Student: How does a binder grip a site that mixes greasy side chains, exposed backbone and charges of both signs? That is the problem on this lipocalin-like domain-containing protein from Burkholderiaceae.

The target, possibly a single domain: MQAIGQERRNCTGPQPGTWALQSNTTEDLATGEKAELFGAHPSGYISYGPDCRMSAILIKEGRKPPNSFIPTDAERVDLYNGLVAYAGTYTIEGDKVSHHIDASWNQSWTGTTQVRQFRIEGKTLYIKTLPAKNPLTGKVSSSVLILVKVE

The starting 90-residue minibinder: DLVEEIIRVLERRIREVERRLAAGEGDPEENAEAREVLRRLLPLFRKSPGASPDPEVRAHRRAVLRSLERPPSLVTLLAIEGQMLFAHPV

Backbone model:
């Protein structure tokens, strides 16, 4: 029998709740240039449960329904580009939350772990991605999400 | 370098779609949308680091060049844009 604490899930923290996205700002770490890749008014939610499960559905400003009952291929690609949707478990260590993804709109993410820095001030959640390189542009960047607790 | 090649090809594709629009060739709504995506792509590549020692970056840039060897579809252009903007989703 293993000692208590060595087998425990480590998701105890201030995360539980539903948090509504307010902004998503990306910074080019070489130049300091900032951009709002999901527009000035993105939408969606990140939910953290006391059961150590989380989900995220994040929507780009201006994401449009298709023009007809069956989307065109171009509409399908654009709709895909305007969405982040994933779920999994989460763990917390210090100021970092790890999202252990088991379902995702981008199948390349399924089975991966995405680490974020976080800070909570009252009803405001700040999530910062770790530096990552875009494999097409070669830019290294990080994003900051600002979310507000819905209650 | 590969980024300069991509830039030159994108500039050529913009001139081609502008000619089609001016001549009334093809679907005007599709051509107008393609022009707008091309115009968004160009500054993204112009702001990219030129040479890269990363073989993965070089391979992806070669794949973009291959996809642009012929006039690209709107689907192709939107896919490239998504890859450029979405490398580290939240």
């Amino acid at each position: 029998m293993q000692a208590i604490g060595q087998e425990r899930r480590n998701c105890t923290g201030p995360q539980p709740g539903t948090w509504a996205l307010q902004s998503n700002t990306t910074e080019d770490l070489a130049t300091g240039e900032k951009a709002e890749l999901f527009g000035a008014h993105p939408s969606g939610y990140i939910s953290y449960g006391p059961d150590c499960r989380m989900s995220a559905i994040l929507i780009k400003e201006g994401r449009k329904p298709p023009n007809s009952f069956i989307p065109t291929d171009a509409e399908r690609v654009d709709l895909y580009n305007g969405l982040v949707a994933y779920a999994g478990t989460y763990t917390i260590e210090g100021d970092k939350v790890s999202h252990h993804i088991d379902a995702s709109w981008n199948q390349s993410w399924t089975g991966t772990t995405q680490v974020r820095q976080f800070r909570i001030e009252g009803k405001t959640l700040y999530i910062k991605t770790l530096p990552a390189k875009n494999p097409l542009t070669g830019k290294v960047s990080s994003s900051v999400l600002i979310l507000v607790k819905v209650e | 370098d590969l980024v300069e090649e991509i830039i030159r090809v994108l500039e050529r594709r913009i001139r081609e779609v502008e000619r089609r629009l001016a001549a009334g060739e093809g679907d005007p709504e599709e051509n107008a949308e393609a022009r707008e995506v091309l115009r968004r792509l160009l500054p993204l590549f112009r702001k990219s680091p030129g040479a890269s020692p990363d073989p993965e970056v070089r391979a992806h840039r070669r794949a973009v060049l291959r996809s642009l060897e012929r006039p690209p579809s709107l689907v192709t252009l939107l896919a490239i844009e998504g890859q450029m903007l979405f490398a580290h989703p939240v």

Tutor: It needs nonpolar surfaces and polar partners in matching places. Every structure and binding effect here is computed, not measured.

Student: What comes of K47→V in helix 2 with P89→V in the C-terminal tail?

Tutor: Predicted affinity decreases, so the starting design remains the current lead. Valine cannot keep K47's salt bridge to target E33. P89 rests against target W105 and W109, whereas V89 only grazes target T129. Either loss could matter.

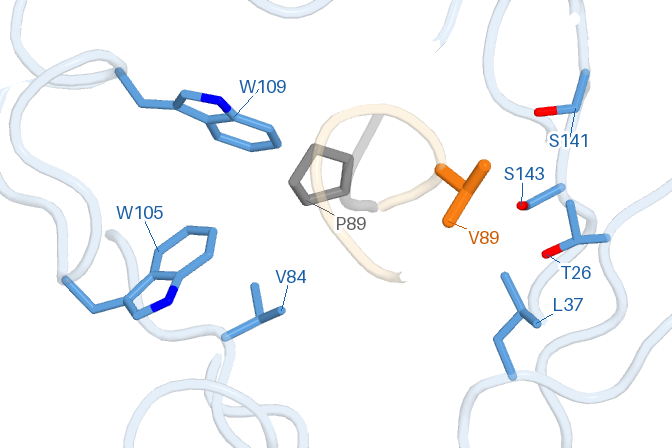
P89→V near target W105 and W109, with the old side chain gray, the new one orange and target residues blue. In every panel, a dashed line is a polar contact in that particular model; the text goes by what most predictions agree on, which may be fewer bonds.

Student: And the loop changes P49→T and D54→F?

Tutor: This mutant is a poorer predicted binder. P49's contact with target G138 and D54's salt bridge to target K133 disappear, and neither replacement finds a steady partner. The binder also shifts, and its R61 loses hydrogen bonds to the backbone of target L136 and T137.

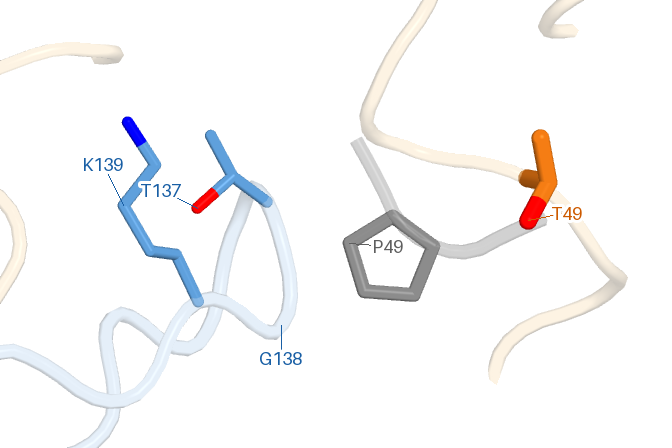
P49→T beside target T137, G138 and K139.

Student: What about L74→F and V75→G in helix 4?

Tutor: The pair is computed to be unfavorable. F74 meets target A74 as leucine does, but glycine gives up most of V75's packing against target D73 and A74. Its flexibility may also weaken the helix.

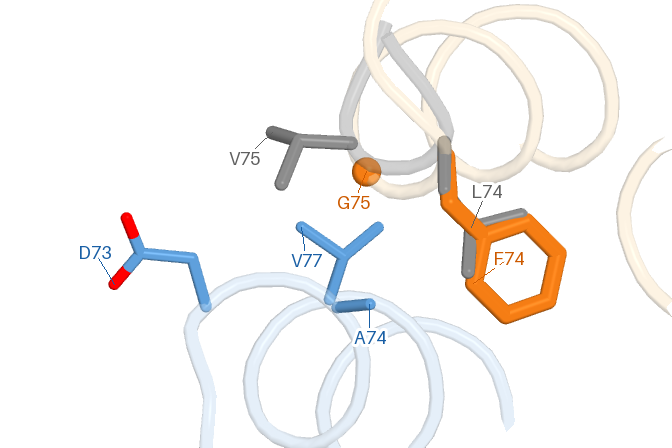
L74→F and V75→G with target D73, A74 and V77.

Student: How about S52→D in a loop and H60→R in helix 3?

Tutor: Predicted affinity increases, and this mutant becomes the current lead. S52 has no lasting partner, while D52 forms a salt bridge with target K133. R60 lies against target P135 and L136, like histidine. The added charge pair is a plausible cause, though the changes are not separated.

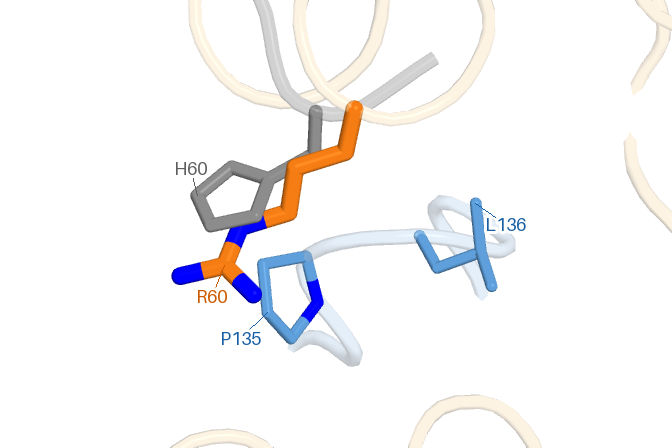
H60→R beside target P135 and L136.

Student: What do K47→R and P49→V do?

Tutor: They give a better predicted binder, and both carry forward. Arginine keeps the salt bridge to target E33. Where proline only brushes the target, V49 packs against target G138 and K139 and makes a backbone hydrogen bond with target T137. Unlike proline, valine has a backbone NH to donate, which may help.

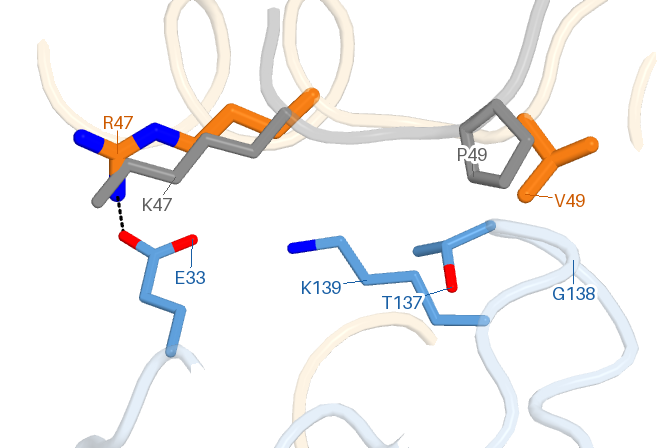
K47→R and P49→V with target E33, T137, G138 and K139.

Student: Suppose we take V57→K in helix 3 with P89→K?

Tutor: Predicted affinity decreases sharply. V57's packing on target P135 gives way to a lysine near target K133, probably a repulsive pairing. K89 keeps proline's contact with target W109 but not Q114. Backbone hydrogen bonds to target T137 and N134 also go.

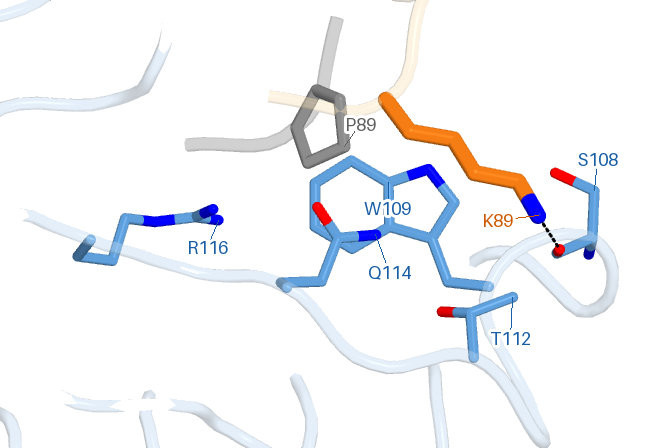
P89→K near target W109, Q114 and R116.

Student: And D52→Y, with L78→I and I80→V in helix 4?

Tutor: That combination is computed to be strongly unfavorable. I78 preserves leucine's contacts with target A74, V77, D78 and N81, and binder position 80 still just skims target L136. Y52 trades the salt bridge to target K133 for contact with target G138. That is the likeliest cost, although β-branched I78 may also suit the helix less.

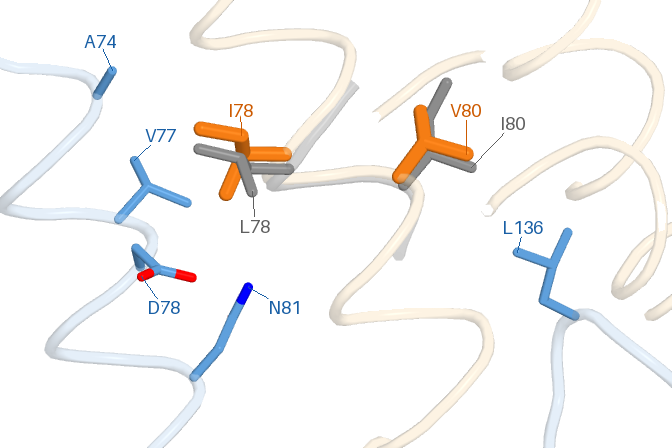
L78→I and I80→V with target A74, V77, D78, N81 and L136.

Student: What follows from P43→A in helix 2 and V90→I at the tail's tip?

Tutor: Predicted affinity is about the same, so neither is kept. Binder position 43 has no steady target contact either way. Like valine, I90 touches target V84 and hydrogen-bonds to target R116, but it swaps target L145 for L58 and loses the bond to target Y86.

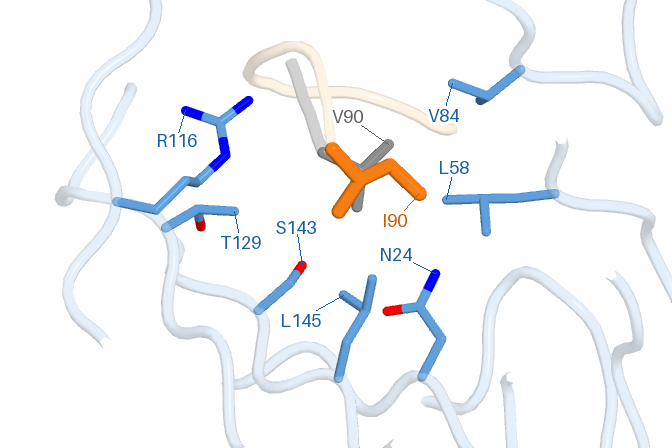
V90→I among target L58, V84, R116 and L145.

Student: What if V90→I comes with R62→Q in helix 3?

Tutor: The result is computed to be roughly neutral, and the current lead stands. Neither R62 nor Q62 engages the target steadily. Here I90 retains valine's contacts and adds target F38 and L58, so more packing need not improve the prediction.

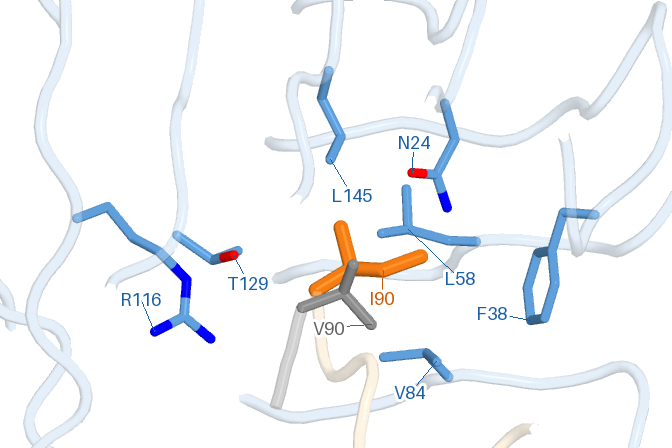
V90→I with target F38, L58, V84 and L145.

Student: How do R47→D and V90→T fare?

Tutor: Predicted affinity hardly moves, and neither is adopted. D47 replaces the salt bridge with a like charge near target E33, though it gains a backbone hydrogen bond to target K139. T90 loses valine's packing and hydrogen bonds, only grazing target W109. The contacts do not explain why this costs so little.

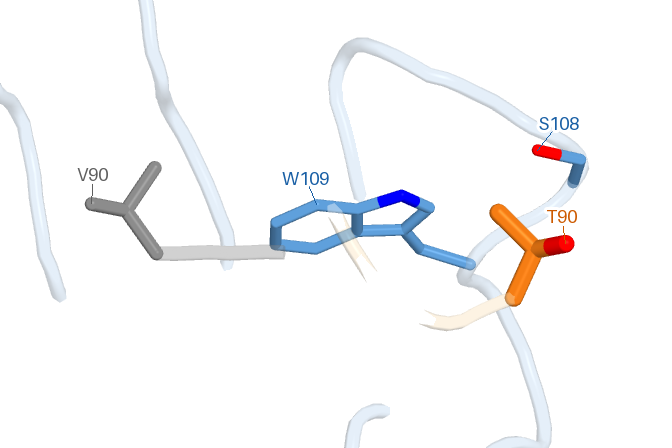
V90→T near target S108 and W109, with the old binder laid onto the new pose.

Student: What about E56→F and R60→T in helix 3, plus A87→L in the tail?

Tutor: This is a much poorer predicted binder. F56 loosens glutamate's contact with target P135, while T60 still packs there. L87 loses alanine's contact with target N134, and binder V90 loses its bond to target R116. A disturbed tail may contribute, but no single change can be blamed.

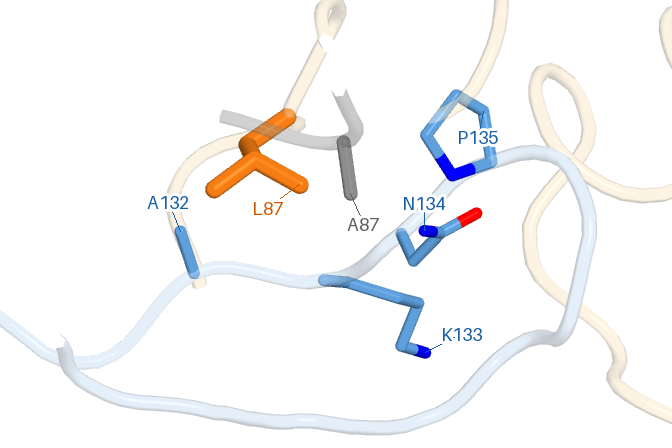
A87→L beside target A132, K133, N134 and P135.

Student: And A87→L alongside R47→Q and V49→F?

Tutor: Predicted affinity decreases. This time L87 keeps the contact with target N134. Q47 gives up the salt bridge to target E33, and F49 leaves target T137, G138 and K139 for A30. Perhaps the ring is too bulky for valine's place.

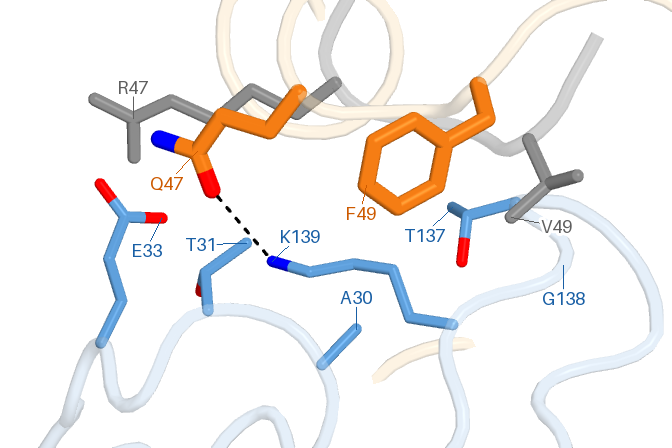
R47→Q and V49→F with target A30, E33, T137 and K139.

Student: What happens with R47→Y and V75→E?

Tutor: Together they are computed to be unfavorable. Tyrosine exchanges the salt bridge for a backbone hydrogen bond to target K139. E75 still packs on target D73 and A74 but, unlike valine, brings negative charge beside that aspartate, which probably repels it.

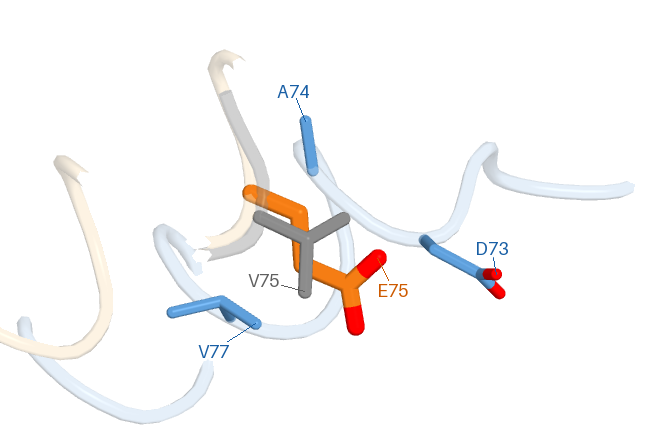
V75→E near target D73, A74 and V77.

Student: How about R62→Q and V90→I with A79→R in helix 4?

Tutor: Predicted affinity increases, and all three enter the current lead. A79 scarcely reaches target V77, whereas R79 packs against it. Q62 has no steady partner, and I90 adds target L58 while losing the bond to target Y86. Since those two changes are about neutral as a pair, A79→R appears decisive, perhaps through its long aliphatic stem.

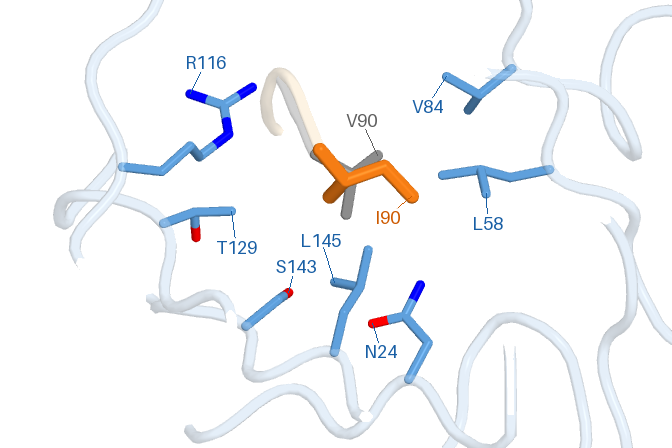
V90→I surrounded by target L58, V84, R116 and L145.

Student: And L74→H with M84→Q, both in helix 4?

Tutor: Predicted affinity decreases greatly. In the current lead, L74 touches target A74, while M84 covers target L136 and T137 and hydrogen-bonds through backbone to target N134. The mutant cannot be placed reliably, so its contacts are unknown. Lost nonpolar packing is one possible explanation.

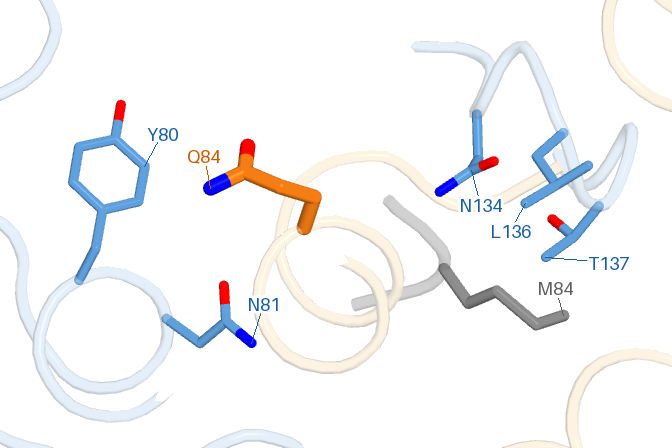
M84→Q near target N134, L136 and T137, with the mutant laid onto the earlier design's pose.

Student: Which design comes out best overall?

Tutor: The one carrying K47→R, P49→V, S52→D, H60→R, R62→Q, A79→R and V90→I. It is a far better predicted binder than the start, with a confidently modelled interface.

Its sequence: DLVEEIIRVLERRIREVERRLAAGEGDPEENAEAREVLRRLLPLFRRSVGADPDPEVRARRQAVLRSLERPPSLVTLLRIEGQMLFAHPI

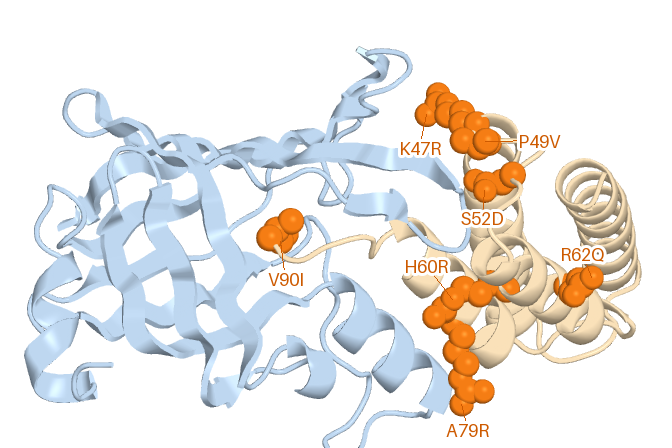
The final complex, target pale blue and binder pale orange, with side chains that differ from the start as orange spheres.

Student: So what does this target want from a binder?

Tutor: The predictions favor a close grip on the target stretch from K133 to K139. That means aspartates at binder positions 52 and 54 for target K133, compact V49, nonpolar V57 and M84, and R61 bonding to the target backbone. Against the target helix bearing A74 and V77, they favor the aliphatic surfaces of binder L74, V75, L78 and R79. In the tail, P89 lies against target W109.

Binder position 47 suits arginine and position 90 valine or isoleucine, though neither preference looks essential. The predictions argue against positive charge near target K133, negative charge near target D73, aromatic rings at binder positions 49, 52 and 54, and stripping nonpolar surface from helix 4. Because the changes come in groups, each of these preferences remains an inference.